Editing a nanobody against a Pseudoflavonifractor sporulation protein

Our starting design is a nanobody that sits against a patch of helix and loop on its target, a sporulation protein from Pseudoflavonifractor.

Target sequence: MTAYYPLLMKLGITPNYVAFSQTACALKLIRGNPDALQLVTKCLYPDVAKQFGTNWKAVERNIRSAADIAWRCNPQLVTNLAGYPLMERPKAAQFIAILSRADVSSLS

Starting nanobody: QVQLVESGGGLVQPGGRLRLSCAASGFTSSISLAQWYRQSPGTERELVAAIMIKGGRSDYGDSVKGRFTISRDNAKTTVYLEMNSLKPEDTATYYCSAYARNTDYWGRGTQVTVSS

The two are predicted to dock like this:
Amino acid sequence: MTAYYPLLMKLGITPNYVAFSQTACALKLIRGNPDALQLVTKCLYPDVAKQFGTNWKAVERNIRSAADIAWRCNPQLVTNLAGYPLMERPKAAQFIAILSRADVSSLS
Amino acid sequence: QVQLVESGGGLVQPGGRLRLSCAASGFTSSISLAQWYRQSPGTERELVAAIMIKGGRSDYGDSVKGRFTISRDNAKTTVYLEMNSLKPEDTATYYCSAYARNTDYWGRGTQVTVSS
């Protein structure tokens, strides 16, 4: 189990959602190549899409859906993870950046 | 027991100002995020202002930006909302919230009424 699974579940993103698997995959890819975060539509989302047999726009939509779930279920946790005030749901790339920098050890 | 108590609400004329306070007590973990929400009857609760307690970085909803200021005292046990240039549409119950170690806490609210 990756270190991000408990975090995703605490945000209301459960394993039965496609958004869970694709978000977790994106986070794993960033850990192996942090520069992918600067090239989400050119590198990150296409690489996730390749693993799931889909296209990068579907990946972005699913990650945006994950961000929406997290913002509706636990906006204060999302804001705390960001480390700066959030006044609205984060964008898909912003959400991935927030999760990629989170100290998941403090949530265990 | 952990408790957040809002105060400073009341009746004020348009263009007036108020300062809300939110006193935190009973916390065993440091508060990392504090927020002010407001709600009018028949509407959803609206996030008005937020402050990261460490560092003091703040942000505001578009409807109050430039008029409201969120802050906290040096001891980080009280959070404030300074409200200037008040308008009738600012009339609402204002709620303080605080986030500490995976838990969000809420006060009971204080009424602000802006009317001539």
């Amino acid at each position: 189990m990756t270190a991000y699974y408990p975090l995703l579940m605490k945000l209301g993103i459960t394993p039965n959602y496609v958004a869970f698997s694709q978000t977790a995959c994106a986070l794993k890819l960033i850990r192996g190549n942090p520069d992918a975060l600067q090239l989400v539509t050119k590198c990150l989302y296409p690489d996730v899409a390749k693993q799931f047999g889909t296209n990068w726009k579907a990946v972005e939509r699913n990650i945006r859906s994950a961000a929406d779930i997290a913002w509706r279920c636990n906006p204060q946790l999302v804001t705390n993870l960001a480390g700066y005030p959030l006044m609205e749901r984060p964008k898909a790339a912003q959400f991935i950046a927030i999760l990629s920098r989170a100290d998941v050890s403090s949530l265990s | 027991q952990v408790q957040l108590v809002e105060s400073g609400g009341g009746l004020v004329q348009p263009g007036g100002r108020l300062r809300l306070s939110c006193a935190a007590s009973g916390f065993t973990s440091s508060i990392s995020l504090a927020q002010w929400y407001r709600q009018s009857p028949g509407t959803e609760r609206e996030l008005v202002a937020a402050i990261m307690i460490k560092g003091g970085r703040s942000d505001y909803g578009d409807s109050v930006k430039g008029r409201f200021t969120i802050s906290r005292d040096n001891a980080k046990t009280t959070v404030y909302l300074e409200m200037n240039s008040l308008k009738p549409e600012d009339t609402a119950t204002y709620y303080c919230s605080a986030y500490a170690r995976n838990t969000d806490y809420w006060g009971r609210g204080t009424q602000v009424t802006v009317s001539s």

Residues are numbered sequentially along each chain, without an antibody numbering scheme. At the target's helix, the binder's CDR1 makes hydrogen bonds from S32 to target N80 and from Q35 to target Q76, while its L33 rests on target Q76 and T79. In CDR3, Y99 lies across target Q76, L77 and N80, D104 meets target Q76, and N102 reaches target K10.

At the target's loop, the binder's CDR2 sets M52 against target G83, Y84 and P85, R57 against target Y84 and P85, and D59 against target P85 and M87. Framework residue L47 also touches target M87. All structures and outcomes here come from computation, and none has been measured in an experiment.

1. Problem: Is predicted binding diminished when the binder carries N102->L? Solution: No, it is about the same. This CDR3 side chain leaves target K10 and, as leucine, settles against target L107. Pairing leucines is reasonable chemistry, but the exchange of partners appears to bring no net benefit, so we keep the starting design.

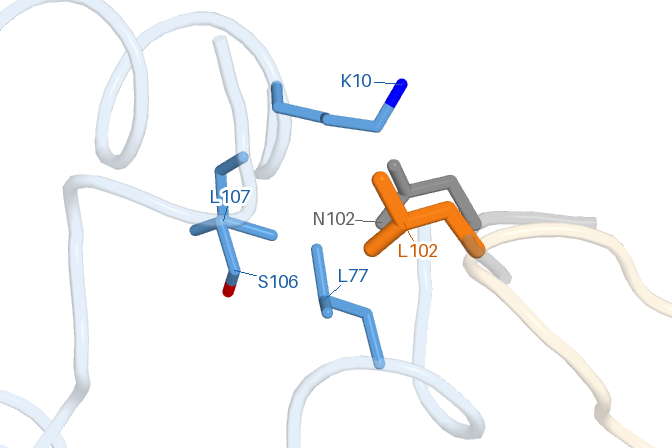
Binder edit N102->L near target K10, L77, S106 and L107, with the old side chain gray, the new one orange and target residues blue. Each close-up shows one of several predicted models, with close polar atoms joined by dashes; some don't hold up in repeat predictions, and the text doesn't count them.

2. Problem: If we make M52->F, do we lose predicted affinity? Solution: Yes, it falls sharply. Methionine in CDR2 lies along target G83, Y84 and P85, whereas the phenylalanine candidate cannot be placed reliably on the target. A flexible chain may follow this loop in a way that a rigid ring cannot. M52 stays.

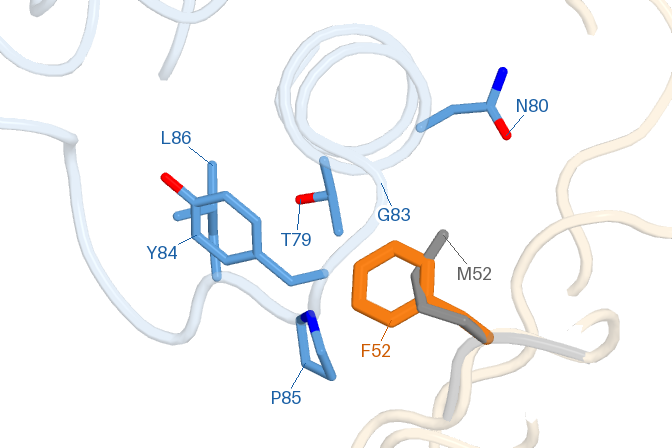
M52->F laid onto the earlier design's pose, with target T79, N80, G83, Y84, P85 and L86.

3. Problem: Does computed binding rise after Q35->S? Solution: No, it drops a long way. Glutamine in CDR1 forms a hydrogen bond with target Q76, and with serine no dependable binding arrangement emerges. Serine is also polar, but it is probably too short to span the same gap. We retain Q35.

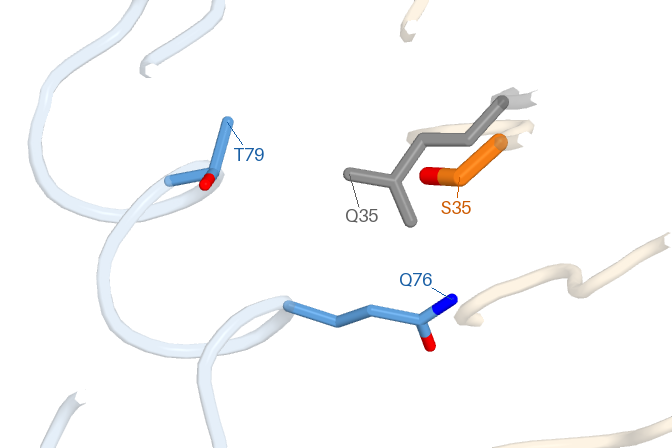
Q35->S beside target Q76 and T79.

4. Problem: Were the binder to carry M52->L, how would it fare against the best design so far? Solution: It is predicted to fare far worse. Methionine's fit against target G83, Y84 and P85 gives way to an uncertain placement of the binder. Since leucine and phenylalanine are both hydrophobic, we can infer that methionine's slender, unbranched shape matters too, and we keep it.

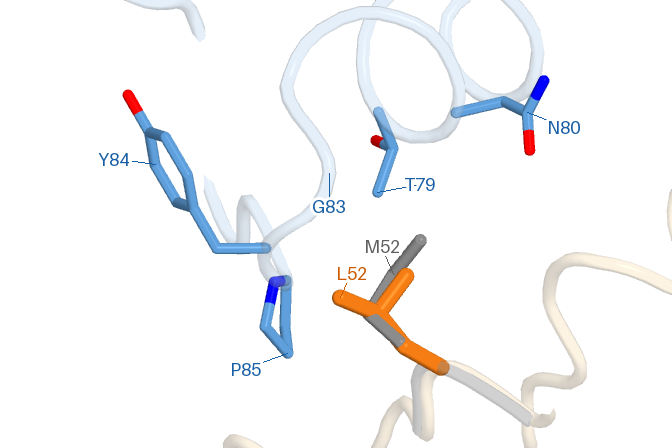
M52->L superimposed on the earlier design's pose, with target T79, N80, G83, Y84 and P85.

5. Problem: Does S32->H enhance modelled binding? Solution: No, it greatly reduces it. The small CDR1 serine hydrogen-bonds to target N80, while the histidine candidate finds no convincing seat. Histidine can form hydrogen bonds as well, but its ring may need more room or a different angle than this spot allows. S32 remains.

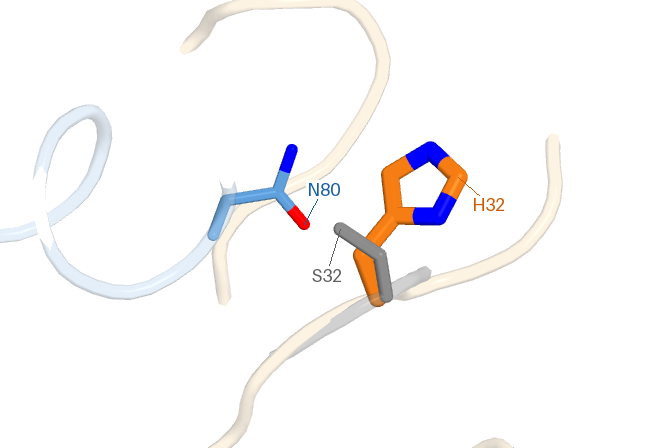
S32->H next to target N80.

6. Problem: Is predicted binding diminished in the Y99->F candidate? Solution: No, it is enhanced, and this becomes the best design so far. The CDR3 ring covers target Q76, L77 and N80 both before and after, so the contacts alone do not explain the gain. Possibly the tyrosine hydroxyl pays a price for leaving water without finding a good partner.

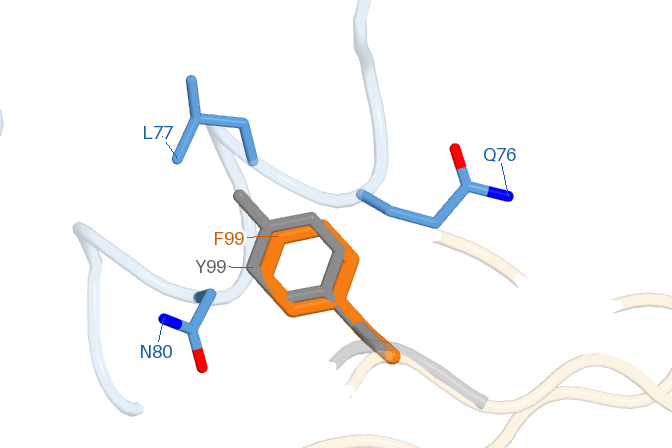
Y99->F with target Q76, L77 and N80.

7. Problem: If we make N102->L with F99 in place, do we lose affinity in the model? Solution: No, predicted affinity is kept at about the same level. Asparagine now only grazes target K10, L77 and L107, and leucine leans on target L107. That closer contact brings no evident reward, so the edit is not carried forward.

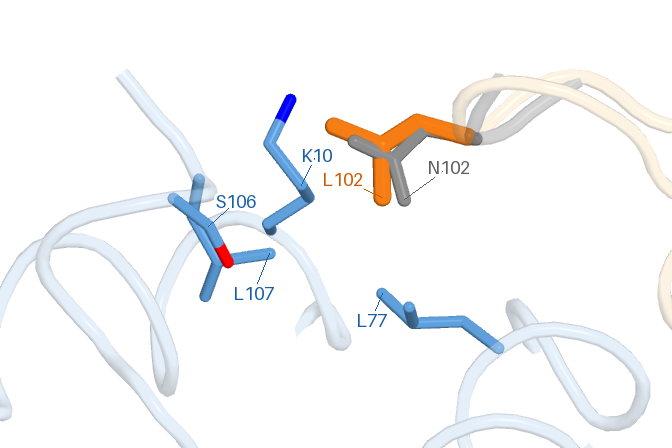
N102->L in the F99 design, with target K10, L77, S106 and L107.

8. Problem: Does expected binding rise after D104->N? Solution: Yes, it rises, and N104 joins F99 in the best design so far. Both side chains at this CDR3 position rest against target Q76. The edit preserves size while removing a negative charge, so a plausible reading is that a neutral amide is easier to accommodate beside the target's glutamine.

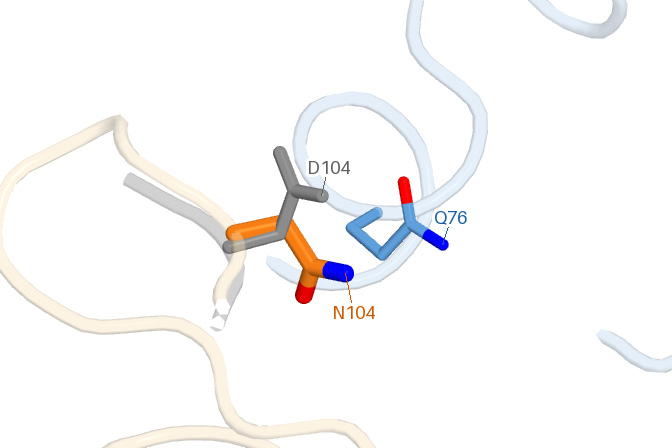
D104->N beside target Q76.

9. Problem: Were the binder to carry N104->Y, how would it compare with the best design so far? Solution: We expect it to bind far worse. Tyrosine still touches target Q76, but the surrounding hydrogen bonds shift: binder S97 gains one to that glutamine, while binder framework residue Y37 loses the one it makes in the best design so far. The bulky ring may be disturbing a closely fitted arrangement. We keep N104.

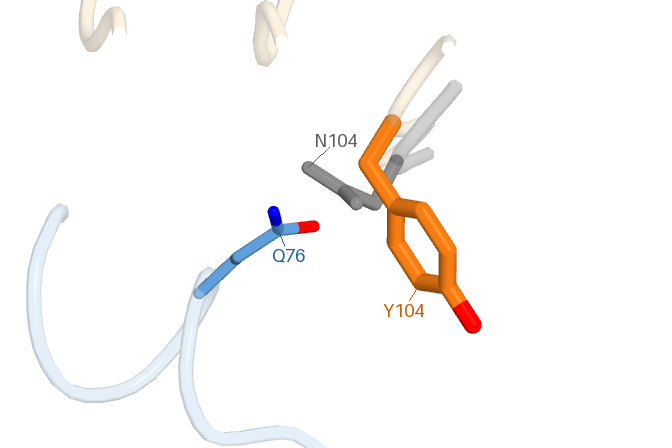
N104->Y beside target Q76.

10. Problem: Does N102->L enhance predicted binding when both F99 and N104 are present? Solution: No, it is essentially unaltered. Asparagine just brushes target L77, and leucine again finds target L107. With the same result in three backgrounds, this contact looks peripheral, and N102 stays.

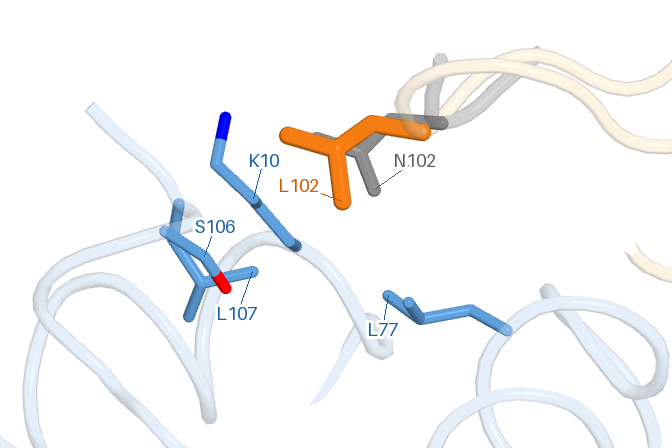
N102->L in the design carrying F99 and N104, with target K10, L77, S106 and L107.

11. Problem: Is computed binding diminished in the F99->Q candidate? Solution: Yes, it is diminished. Glutamine keeps contact with target Q76 and N80 and adds a hydrogen bond to the latter, but lets go of target L77. Elsewhere, binder S97 and N104 gain hydrogen bonds to target Q76 and N74 respectively, and binder N102 meets target L77. Binder Q35 and Y37, however, lose their bonds to target Q76. The new contacts apparently cannot repay the loss of the ring and those bonds, so F99 is retained.

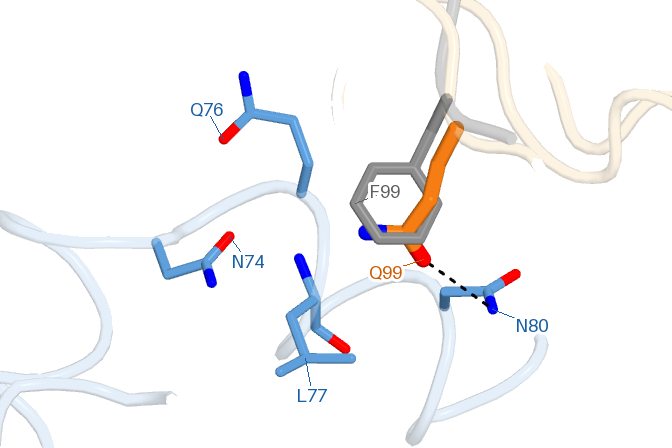
F99->Q among target N74, Q76, L77 and N80.

12. Problem: If we make R101->G, do we lose predicted affinity? Solution: No, it holds roughly steady. Neither arginine nor glycine at this CDR3 position has a lasting contact with the target, which is probably why removing a long, charged side chain matters so little. The best design so far keeps R101.

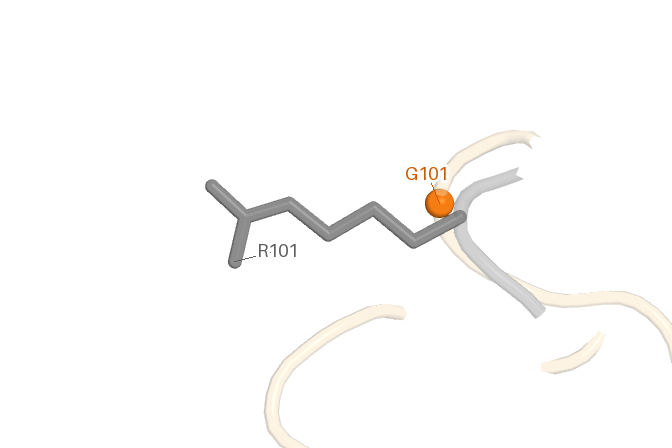
R101->G, with no target residue near enough to be drawn.

13. Problem: Does modelled binding rise after D59->W? Solution: No, it falls steeply. Aspartate in CDR2 fits against target P85 and M87, whereas the tryptophan candidate has no well-defined position on the target. Those nonpolar neighbours might seem to invite an aromatic ring, but tryptophan may be too large or may lack something aspartate supplies. D59 stays.

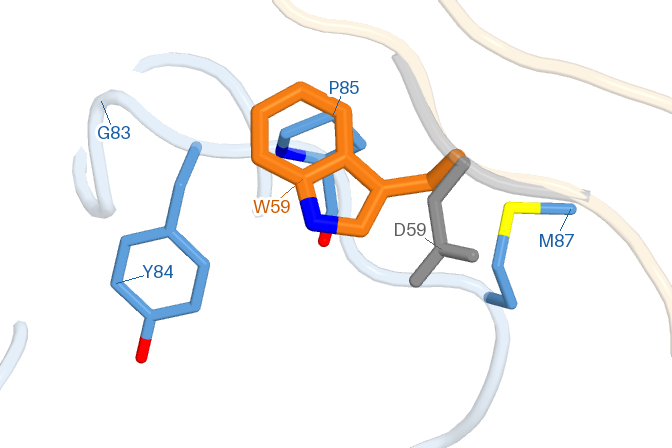
D59->W laid onto the earlier design's pose, with target G83, Y84, P85 and M87.

14. Problem: Were the binder to carry S58->Q, how would it fare beside the best design so far? Solution: It is predicted to be on par. Serine and glutamine alike only skim target P85 from this CDR2 position, so the extra length seems to find nothing useful. We leave S58 in place.

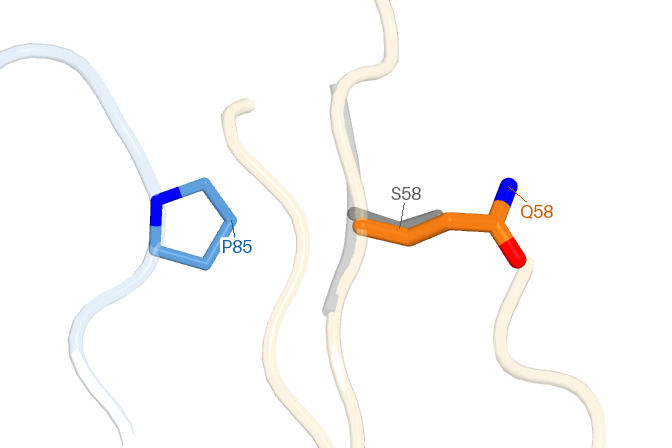
S58->Q near target P85.

15. Problem: Does K54->R enhance expected binding? Solution: No, it is much the same. This CDR2 edit swaps one positive side chain for another, and neither engages the target consistently. There is presumably little at the interface for it to change, and K54 is kept.

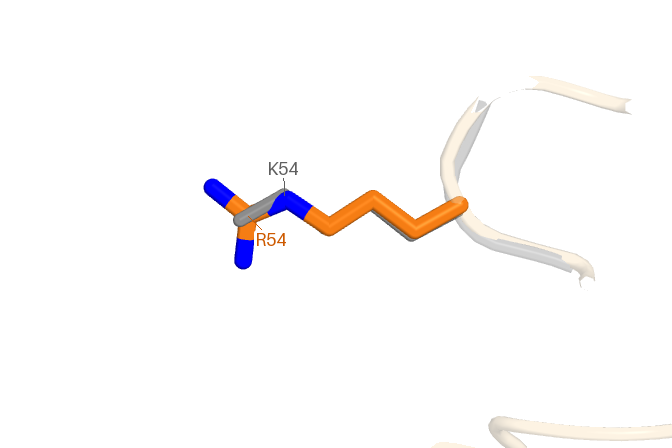
K54->R, with no target residue close enough to appear.

16. Problem: Is predicted binding diminished in the D59->I candidate? Solution: Yes, severely. Aspartate sits against target P85 and M87, but isoleucine yields no trustworthy complex. Isoleucine is much smaller than tryptophan, so great bulk alone is unlikely to explain both results. Aspartate's charge, polarity or compact shape may be needed, though the contacts cannot tell us which. We retain D59.

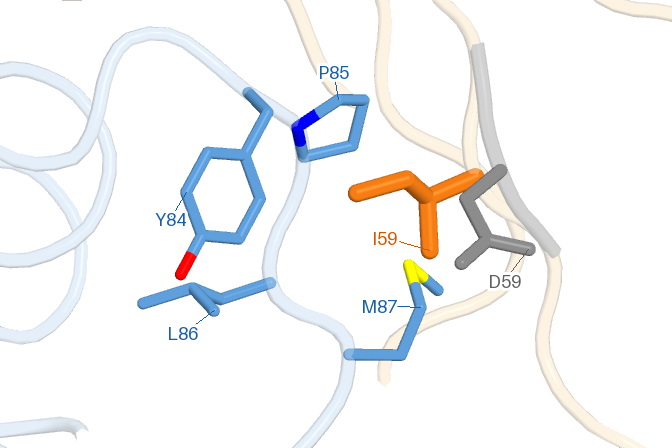
D59->I superimposed on the earlier design's pose, with target Y84, P85, L86 and M87.

The best design overall carries Y99->F + D104->N. It is predicted to bind far better than the starting design, and its interface is modelled with confidence.

Final nanobody: QVQLVESGGGLVQPGGRLRLSCAASGFTSSISLAQWYRQSPGTERELVAAIMIKGGRSDYGDSVKGRFTISRDNAKTTVYLEMNSLKPEDTATYYCSAFARNTNYWGRGTQVTVSS

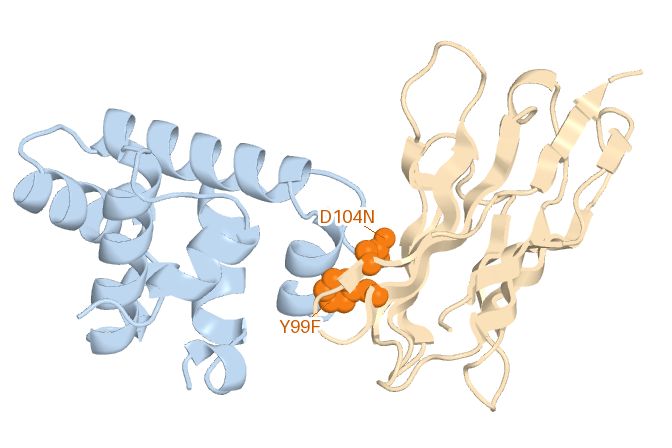
The whole final complex, with the target pale blue, the binder pale orange and the side chains from Y99->F + D104->N as orange spheres.

What, then, does this target want from a binder? At its helix, the predictions favor surrounding target Q76 with hydrogen bonds from binder Q35 and Y37 and packing from binder L33, F99 and N104, while the small binder S32 bonds to target N80. Binder position 99 does best with a plain aromatic ring that also reaches target L77, and position 104 with a compact, neutral amide.

Along the target's loop from G83 to M87, the predictions favor flexible methionine at binder position 52 and aspartate at 59. Binder L47 and R57 also pack there, though no edit tests them. The edits tried at binder positions 54, 58, 101 and 102 make little computed difference.

The predictions argue against shortening binder Q35, putting rings at 32 or 104, replacing M52 with a branched or aromatic side chain, and making 59 hydrophobic. They also disfavor trading the ring at 99 for new hydrogen bonds at the expense of the existing ones around target Q76.